User: The target is a DUF2591 domain-containing protein from Gammaproteobacteria.

Target sequence: MSEFVEVKTAELAGAALDWSVAQIDEVKTIMLSPKGAEPKKPFALFGSLALPIGDGEQGYAPSTCWHCGGPLLTKFNIDITVEYKGLFYASVCDEFGMPVMPGDVNGAFGPTHLIAACRAIVASVLGETVSVPKELCHE

Starting minibinder sequence: SDDEYFANFLQFLDYLSEDNFEDPENKEQLLEFFSQIEEENPGALQEALEEAEAQGNEEAVEGIKLIMDLLAEREQQ

Here is the predicted structure of the unmutated complex.
Amino acid sequence: MSEFVEVKTAELAGAALDWSVAQIDEVKTIMLSPKGAEPKKPFALFGSLALPIGDGEQGYAPSTCWHCGGPLLTKFNIDITVEYKGLFYASVCDEFGMPVMPGDVNGAFGPTHLIAACRAIVASVLGETVSVPKELCHE
Amino acid sequence: SDDEYFANFLQFLDYLSEDNFEDPENKEQLLEFFSQIEEENPGALQEALEEAEAQGNEEAVEGIKLIMDLLAEREQQ
Repeated sequence: MSEFVEVKTAELAGAALDWSVAQIDEVKTIMLSPKGAEPKKPFALFGSLALPIGDGEQGYAPSTCWHCGGPLLTKFNIDITVEYKGLFYASVCDEFGMPVMPGDVNGAFGPTHLIAACRAIVASVLGETVSVPKELCHE
Repeated sequence: SDDEYFANFLQFLDYLSEDNFEDPENKEQLLEFFSQIEEENPGALQEALEEAEAQGNEEAVEGIKLIMDLLAEREQQ
């Protein structure tokens, strides 16, 4: 079992962000030791298919791949605004289109629509910090 | 496609070192995953075993045999 580290949700990116989204979206995940002396790598398990987490369009990567991430915008009723300086702010809304936690920061900023949305989803469910396998940080 | 699934399956077999089965949570997740593969593609593990034998990949052969043994034990319970 991999060791876990605490990371600020607002700073999540890449495989750590994608892995955190998988936990919320109930995607089965596993950290595998490859043959040789390489670090453990994350996989998402979909029926008979194992997809590397964070590996662009060939893997499970909701924060960078619209095929993976686009359905989450509907599922979590994501509202995204373009912020000053080219940043995006995403928030999770209820079924009536109202932000779930008005006045509190349950939204998130990101350099892309998907990164902001994924961070907002993680913040709304797991809070301002998350535990992720250490291999997904500083890699 | 069938070719895409088979290629993914073979690539994933490179991660079947015995170390991954020492962690009980990893072991259960892997056995569930391979059980589902056999349900959807009967004989997939046997085909993978034959391919690993043809390639002389002794580590893959041992890993696949371990999976097949563990799946058989799991079904007896």

Reply: All structures and binding changes here come from computational predictions of the interface, not from measurements.

User: Is N8Y with N20M predicted to be harmful or helpful to the complex?

Reply: Very harmful. In the starting binder, Asn8 in helix 1 rests on the target's Leu49 and hydrogen-bonds to the backbone of its Ala50. Asn20 in helix 2 meets the target's Leu32 and Ser33, bonding to the latter's backbone. The variant cannot be placed reliably on the target. Trading small polar side chains for bulkier ones may disrupt those bonds, but neither substitution can be singled out. The starting design remains the parent.

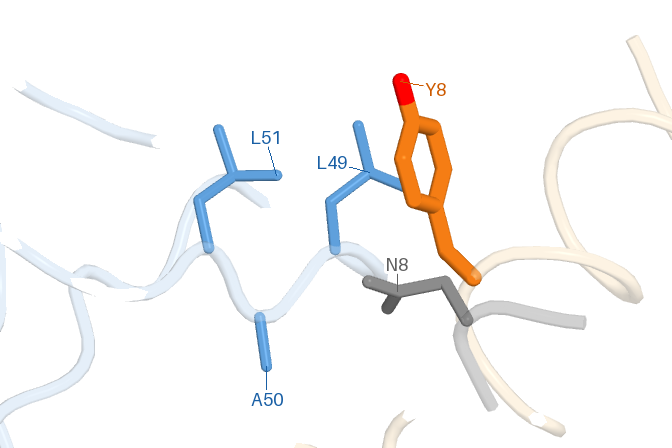
N8Y beside the target's Leu49, Ala50 and Leu51, with the old side chain gray, the new one orange and target residues blue. Each close-up shows one of several predicted models, with close polar atoms joined by dashes; the text goes by what most predictions agree on, which may be fewer bonds.

User: Does the D14E variant lose affinity for the target?

Reply: No, predicted affinity is preserved. Asp14 in helix 1 only grazes the target's Lys35, and the longer glutamate does the same. Elsewhere, the binder's Ser17 gains contact with that lysine while its Asn8 slips off the target's Leu49. The parent stays.

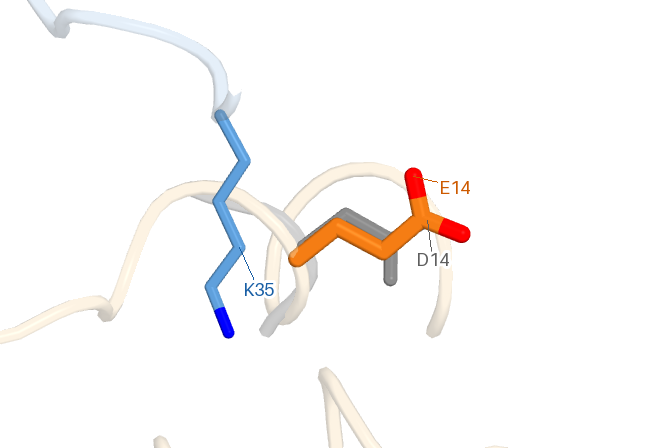
D14E near the target's Lys35.

User: Pick the right word for the L13E variant's predicted binding: stronger or weaker?

Reply: Neither; about equal. Position 13 in helix 1 makes no lasting target contact as leucine or glutamate, which probably explains why it tolerates a charge. The substitution is not kept.

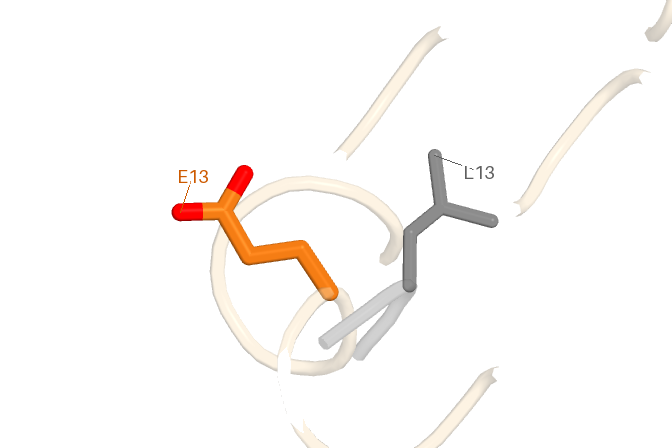
L13E, with no target residue close enough to show.

User: Would L13D, E59D and A60Q together be a step backward?

Reply: No, the prediction is more like standing still. Binder positions 13 and 60 stay clear of the target. In helix 5, Glu59 lies against the target's Lys35, and Asp59 keeps that contact and adds a salt bridge. That brings no net gain, perhaps because water competes for such charges, so the parent is unchanged.

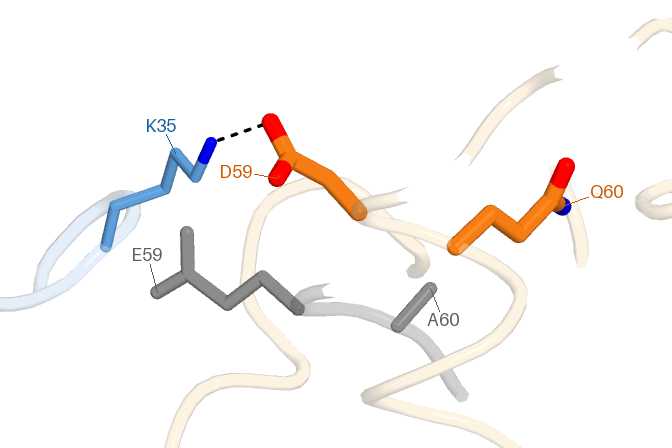
E59D and A60Q, with the target's Lys35.

User: Can you tell me whether N20D improves or worsens binding?

Reply: It improves predicted binding. Aspartate is nearly the same shape as asparagine, and it keeps both the packing on the target's Leu32 and Ser33 and the hydrogen bond to Ser33's backbone. The binder's nearby Ser17 now bonds to that backbone too. Plausibly the carboxylate, a good hydrogen-bond acceptor, helps settle this part of the binder against the target's loop. This variant becomes the parent.

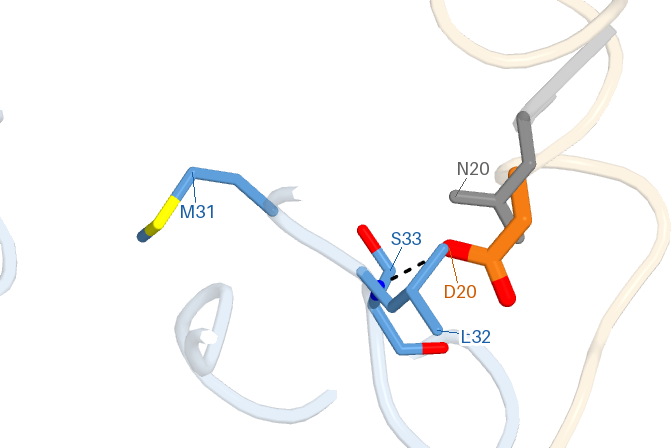
N20D beside the target's Met31, Leu32 and Ser33.

User: Is binding preserved in the variant with N8M, F12L and Q29I?

Reply: No, it's predicted to be reduced. Met8 loses asparagine's bond to the target's Ala50 backbone and only brushes its Leu49, Leu51 and Gln58. Phe12 in helix 1 covers the target's Leu32, Phe43 and Ala50, whereas leucine reaches only Ala50. In helix 3, Ile29 lies against the target's Lys28 and Ile30 but gives up glutamine's bond to the Thr29 backbone. Any of these losses could contribute, and the parent stays.

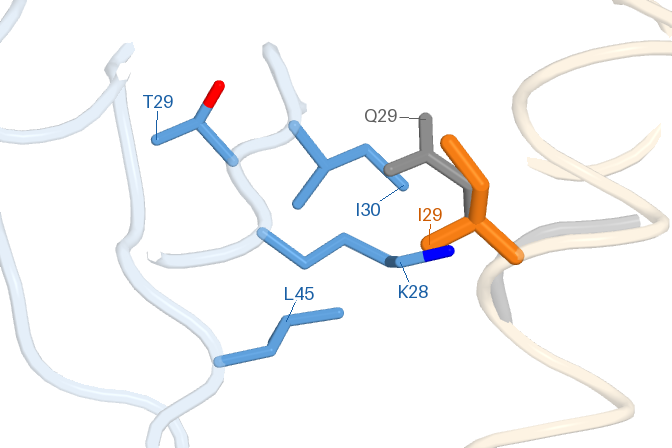
Q29I among the target's Lys28, Thr29, Ile30 and Leu45.

User: Is Y15F harmful or helpful to the complex?

Reply: Neither; it is predicted to be roughly neutral. Tyr15 in helix 1 sits on the target's Pro34 and Phe43, with a backbone-to-backbone hydrogen bond to its Lys35. Phenylalanine keeps all this and also meets the target's Leu32, Ser33 and Lys41, although the binder's Asn8 loses its contacts. The hydroxyl appears dispensable when the ring remains. The parent keeps tyrosine.

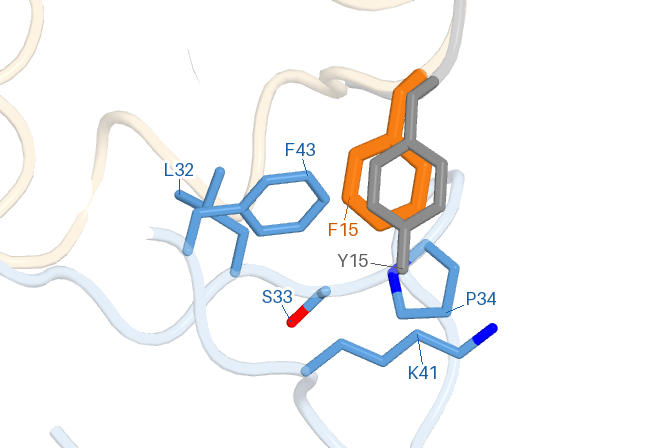
Y15F with the target's Leu32, Ser33, Pro34, Lys41 and Phe43.

User: Does the variant with D20A, L30F and E40D lose affinity?

Reply: Yes, a great deal of predicted affinity is lost, and no dependable bound arrangement emerges. Alanine removes the carboxylate from the binder's Asp20, which bonds to the target's Ser33. In helix 3, phenylalanine may crowd the spot where Leu30 fits against the target's Ile30 and Leu32, and Asp40 may be too short for glutamate's hydrogen bond to the target's Ser48. These possibilities cannot be separated, and all three substitutions are dropped.

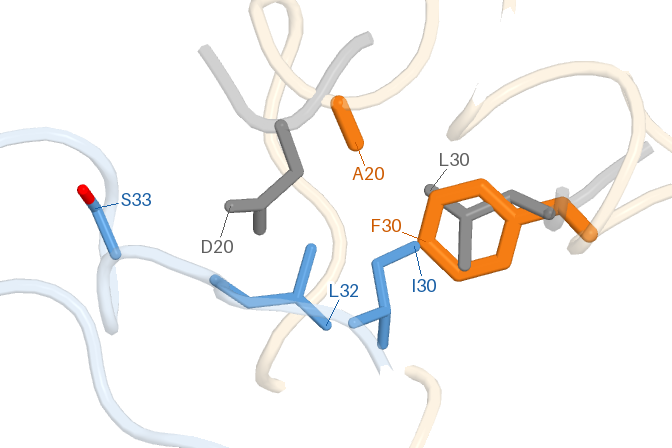
L30F and D20A near the target's Ile30, Leu32 and Ser33.

User: With N8R, N26K and Q29M, is predicted binding stronger or weaker?

Reply: Stronger. Arg8 gives up asparagine's contacts with the target's Leu49 and Ala50, instead lying along its Leu51 and bonding to the backbone of its Gln58. Arginine's long stem and polar tip seem suited to that pairing. In helix 3, Lys26 keeps asparagine's contact with the target's Ile30 and its bond to the Met31 backbone. Met29 swaps the bond to the target's Thr29 for packing on Ile30.

The binder's Tyr5 also gains a bond to the target's Ser48 backbone and contact with its Leu49, while the binder's Tyr15 reaches the target's Leu32. The gain belongs to the three substitutions as a group, and all enter the new parent.

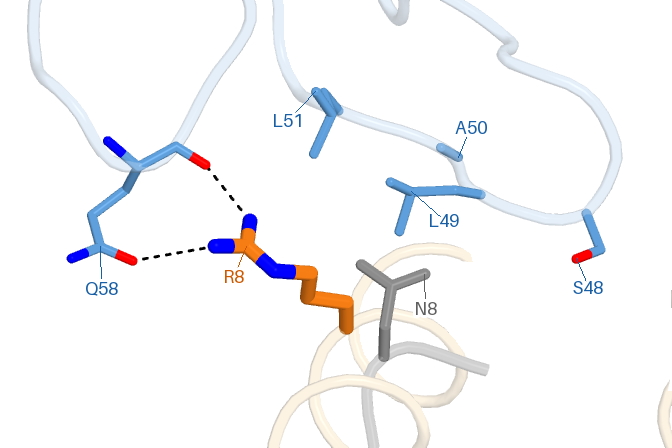
N8R with the target's Ser48, Leu49, Ala50, Leu51 and Gln58.

User: Would S17H with N41K be a step backward for this binder?

Reply: Yes, predicted binding worsens sharply. Both positions lie in binder loops. Ser17 bonds to the target's Ser33 backbone and touches its Lys35, while the larger histidine merely skims Ser33. Lys41 loses asparagine's faint contact with the target's Ser48. The binder's Arg8 and Asp20 each shed a contact, and its Lys26 ends up near the like-charged Lys40 of the target. Histidine may fit poorly where serine nestles, though it is not tested alone. The parent stays.

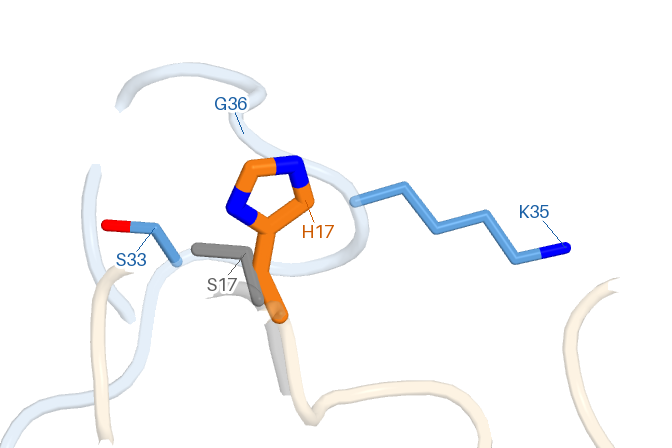
S17H beside the target's Ser33, Lys35 and Gly36.

User: Can you tell me whether F33V improves or worsens binding?

Reply: It greatly worsens predicted binding. Phe33 in helix 3 spreads across the target's Leu45, Gly47, Ser48, Leu49 and Ala50, but valine reaches only Leu45. The binder's Tyr5 also loses its packing on the target's Ser48. Valine is still hydrophobic, so this patch seems to need the ring's size and flat face. Phe33 is retained.

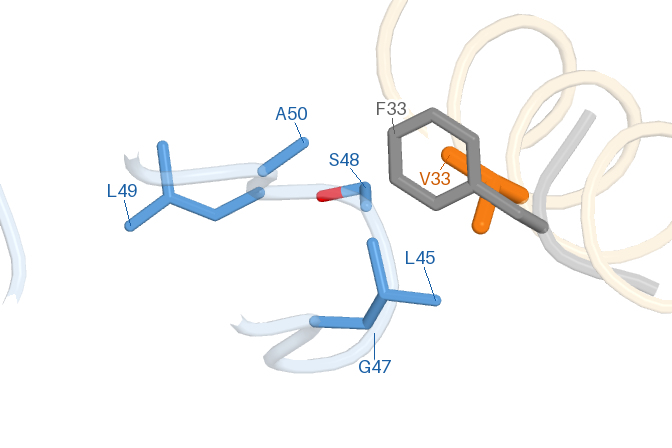
F33V against the target's Leu45, Gly47, Ser48, Leu49 and Ala50.

User: Is binding preserved with Y15E, K26Q and L30I?

Reply: No, the predicted loss is large. The binder's Tyr15 here covers the target's Leu32, Pro34, Lys41 and Phe43. Glutamate forms a salt bridge with Lys41 and still touches Phe43, but leaves the other two. The binder's Gln26 and Ile30 keep their predecessors' contacts. That points tentatively to position 15, where a charge pair may be a poor replacement for a ring on a largely nonpolar surface. The parent is unchanged.

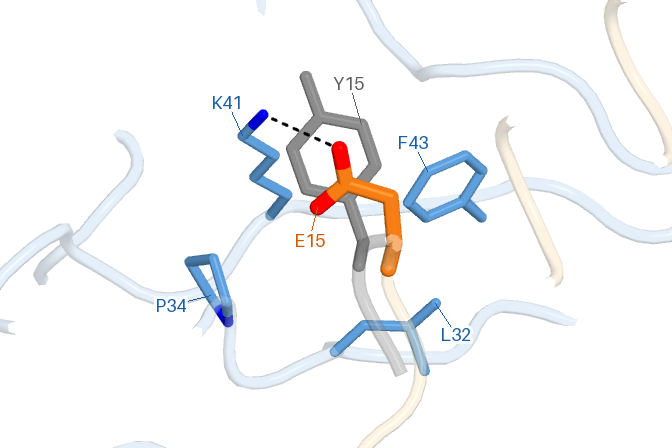
Y15E with the target's Leu32, Pro34, Lys41 and Phe43.

User: Are F12M, K26Y and E59V together harmful or helpful?

Reply: Very harmful, by prediction. Met12 keeps phenylalanine's contacts with the target's Leu32 and Ala50 but loses its Phe43 and Leu45. Tyr26 retains lysine's contacts and adds packing on the target's Met1 and Met31. Val59 leaves the target's Lys35, and the binder's Ser17 loses its bond to the target's Ser33. As with leucine, removing the ring at position 12 shrinks its footprint, though neither variant isolates that effect. None is carried forward.

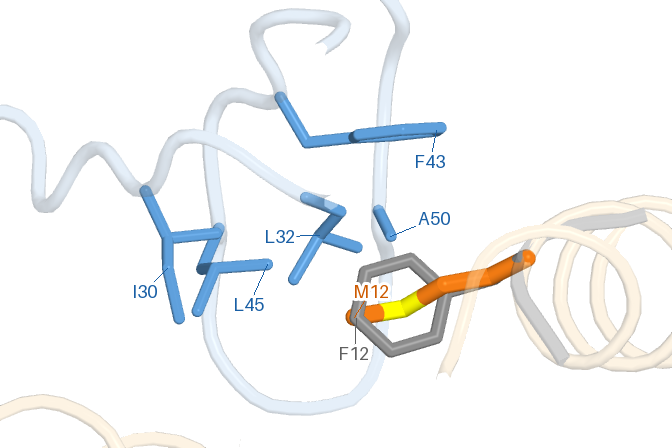
F12M with the target's Ile30, Leu32, Phe43, Leu45 and Ala50.

User: Does the variant with Q11Y and I37V lose affinity?

Reply: No, it gains predicted affinity. Gln11 in helix 1 has no persistent target contact, whereas tyrosine lies against the target's Lys41, Phe43 and Pro52 and hydrogen-bonds to Lys41. In helix 3, Val37 touches the target's Ser48 as isoleucine does. The binder's Glu40 gains packing on that serine, while its Phe33 leaves the target's Gly47. Tyrosine's new contacts are the likelier explanation, but the pair is only assessed together. Both join the parent.

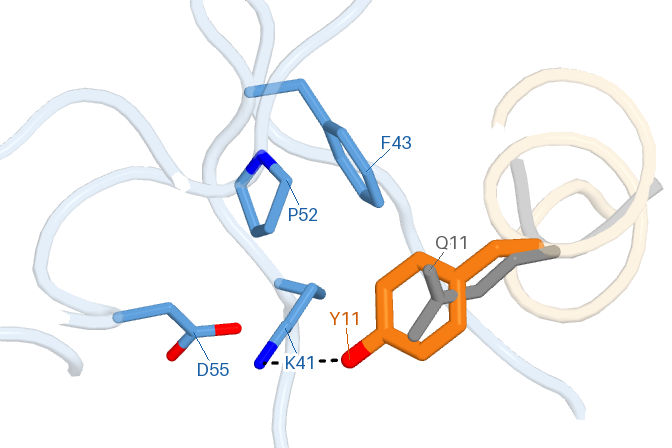
Q11Y near the target's Lys41, Phe43, Pro52 and Asp55.

User: With M29Q and Q36R, is predicted binding stronger or weaker?

Reply: Neither; about equal. Restoring glutamine at position 29 keeps the contact with the target's Ile30, regains the bond to its Thr29 backbone and adds its Leu45. Arg36 in helix 3 lies on the target's Gly47 and Ser48, just as glutamine does. This suggests methionine is not essential at 29, but the parent stays.

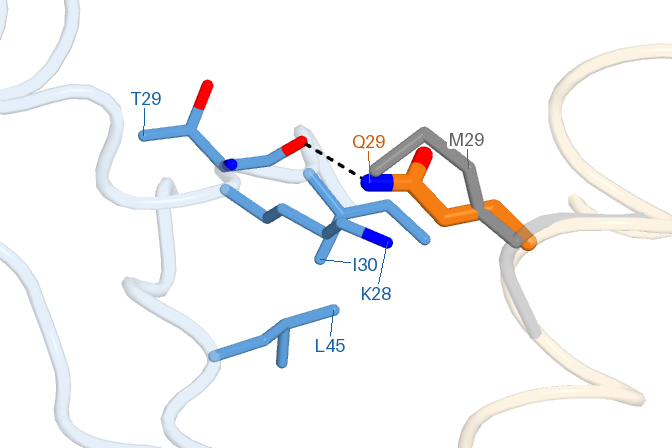
M29Q among the target's Lys28, Thr29, Ile30 and Leu45.

User: Would M29F with F33I be a step backward?

Reply: Yes, predicted binding worsens. Phe29 extends methionine's contact with the target's Ile30 to its Lys28 and Leu45. Ile33, however, holds only Leu45, losing phenylalanine's contacts with the target's Ser48, Leu49 and Ala50. This echoes F33V and suggests that a ring at 29 cannot replace the one at 33. Neither is kept.

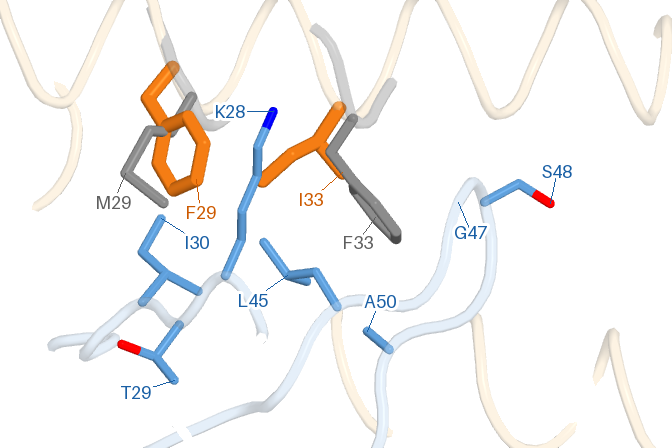
M29F and F33I with the target's Lys28, Thr29, Ile30, Leu45, Gly47, Ser48 and Ala50.

User: Which design is best overall?

Reply: The current parent, carrying N8R, Q11Y, N20D, N26K, Q29M and I37V. It is predicted to bind far better than the starting design, with a confidently modelled interface.

Final sequence: SDDEYFARFLYFLDYLSEDDFEDPEKKEMLLEFFSQVEEENPGALQEALEEAEAQGNEEAVEGIKLIMDLLAEREQQ

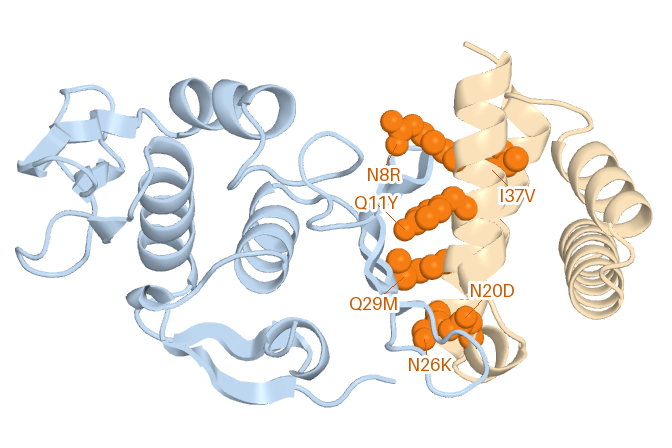
The whole final complex, with the target pale blue, the binder pale orange and side chains that differ from the start as orange spheres.

User: What does this target want from a binder?

Reply: The predictions favor aromatic rings over its hydrophobic strands. The clearest case is the binder's Phe33, covering the target's Leu45 and Ser48 to Ala50. The binder's Phe12 and a tyrosine or phenylalanine at 15 cover the target's Leu32 and Phe43, and the binder's Tyr11 extends that cover to the target's Lys41 and Pro52.

Around the rings, they favor polar side chains that reach the target's backbone: the binder's Ser17 and Asp20 at the target's Ser33, Arg8 at its Gln58, and Lys26 at its Met31. Of these, only Asp20's benefit is shown by a single substitution. Binder positions 13 and 14 tolerate the changes tried, as do 29 and 36 when changed together to glutamine and arginine.

The predictions argue against a smaller branched side chain at 33 and, less directly, against removing the rings at 12 and 15 or adding bulk at 17 and 20. They also give no reason to trade broad packing for a salt bridge.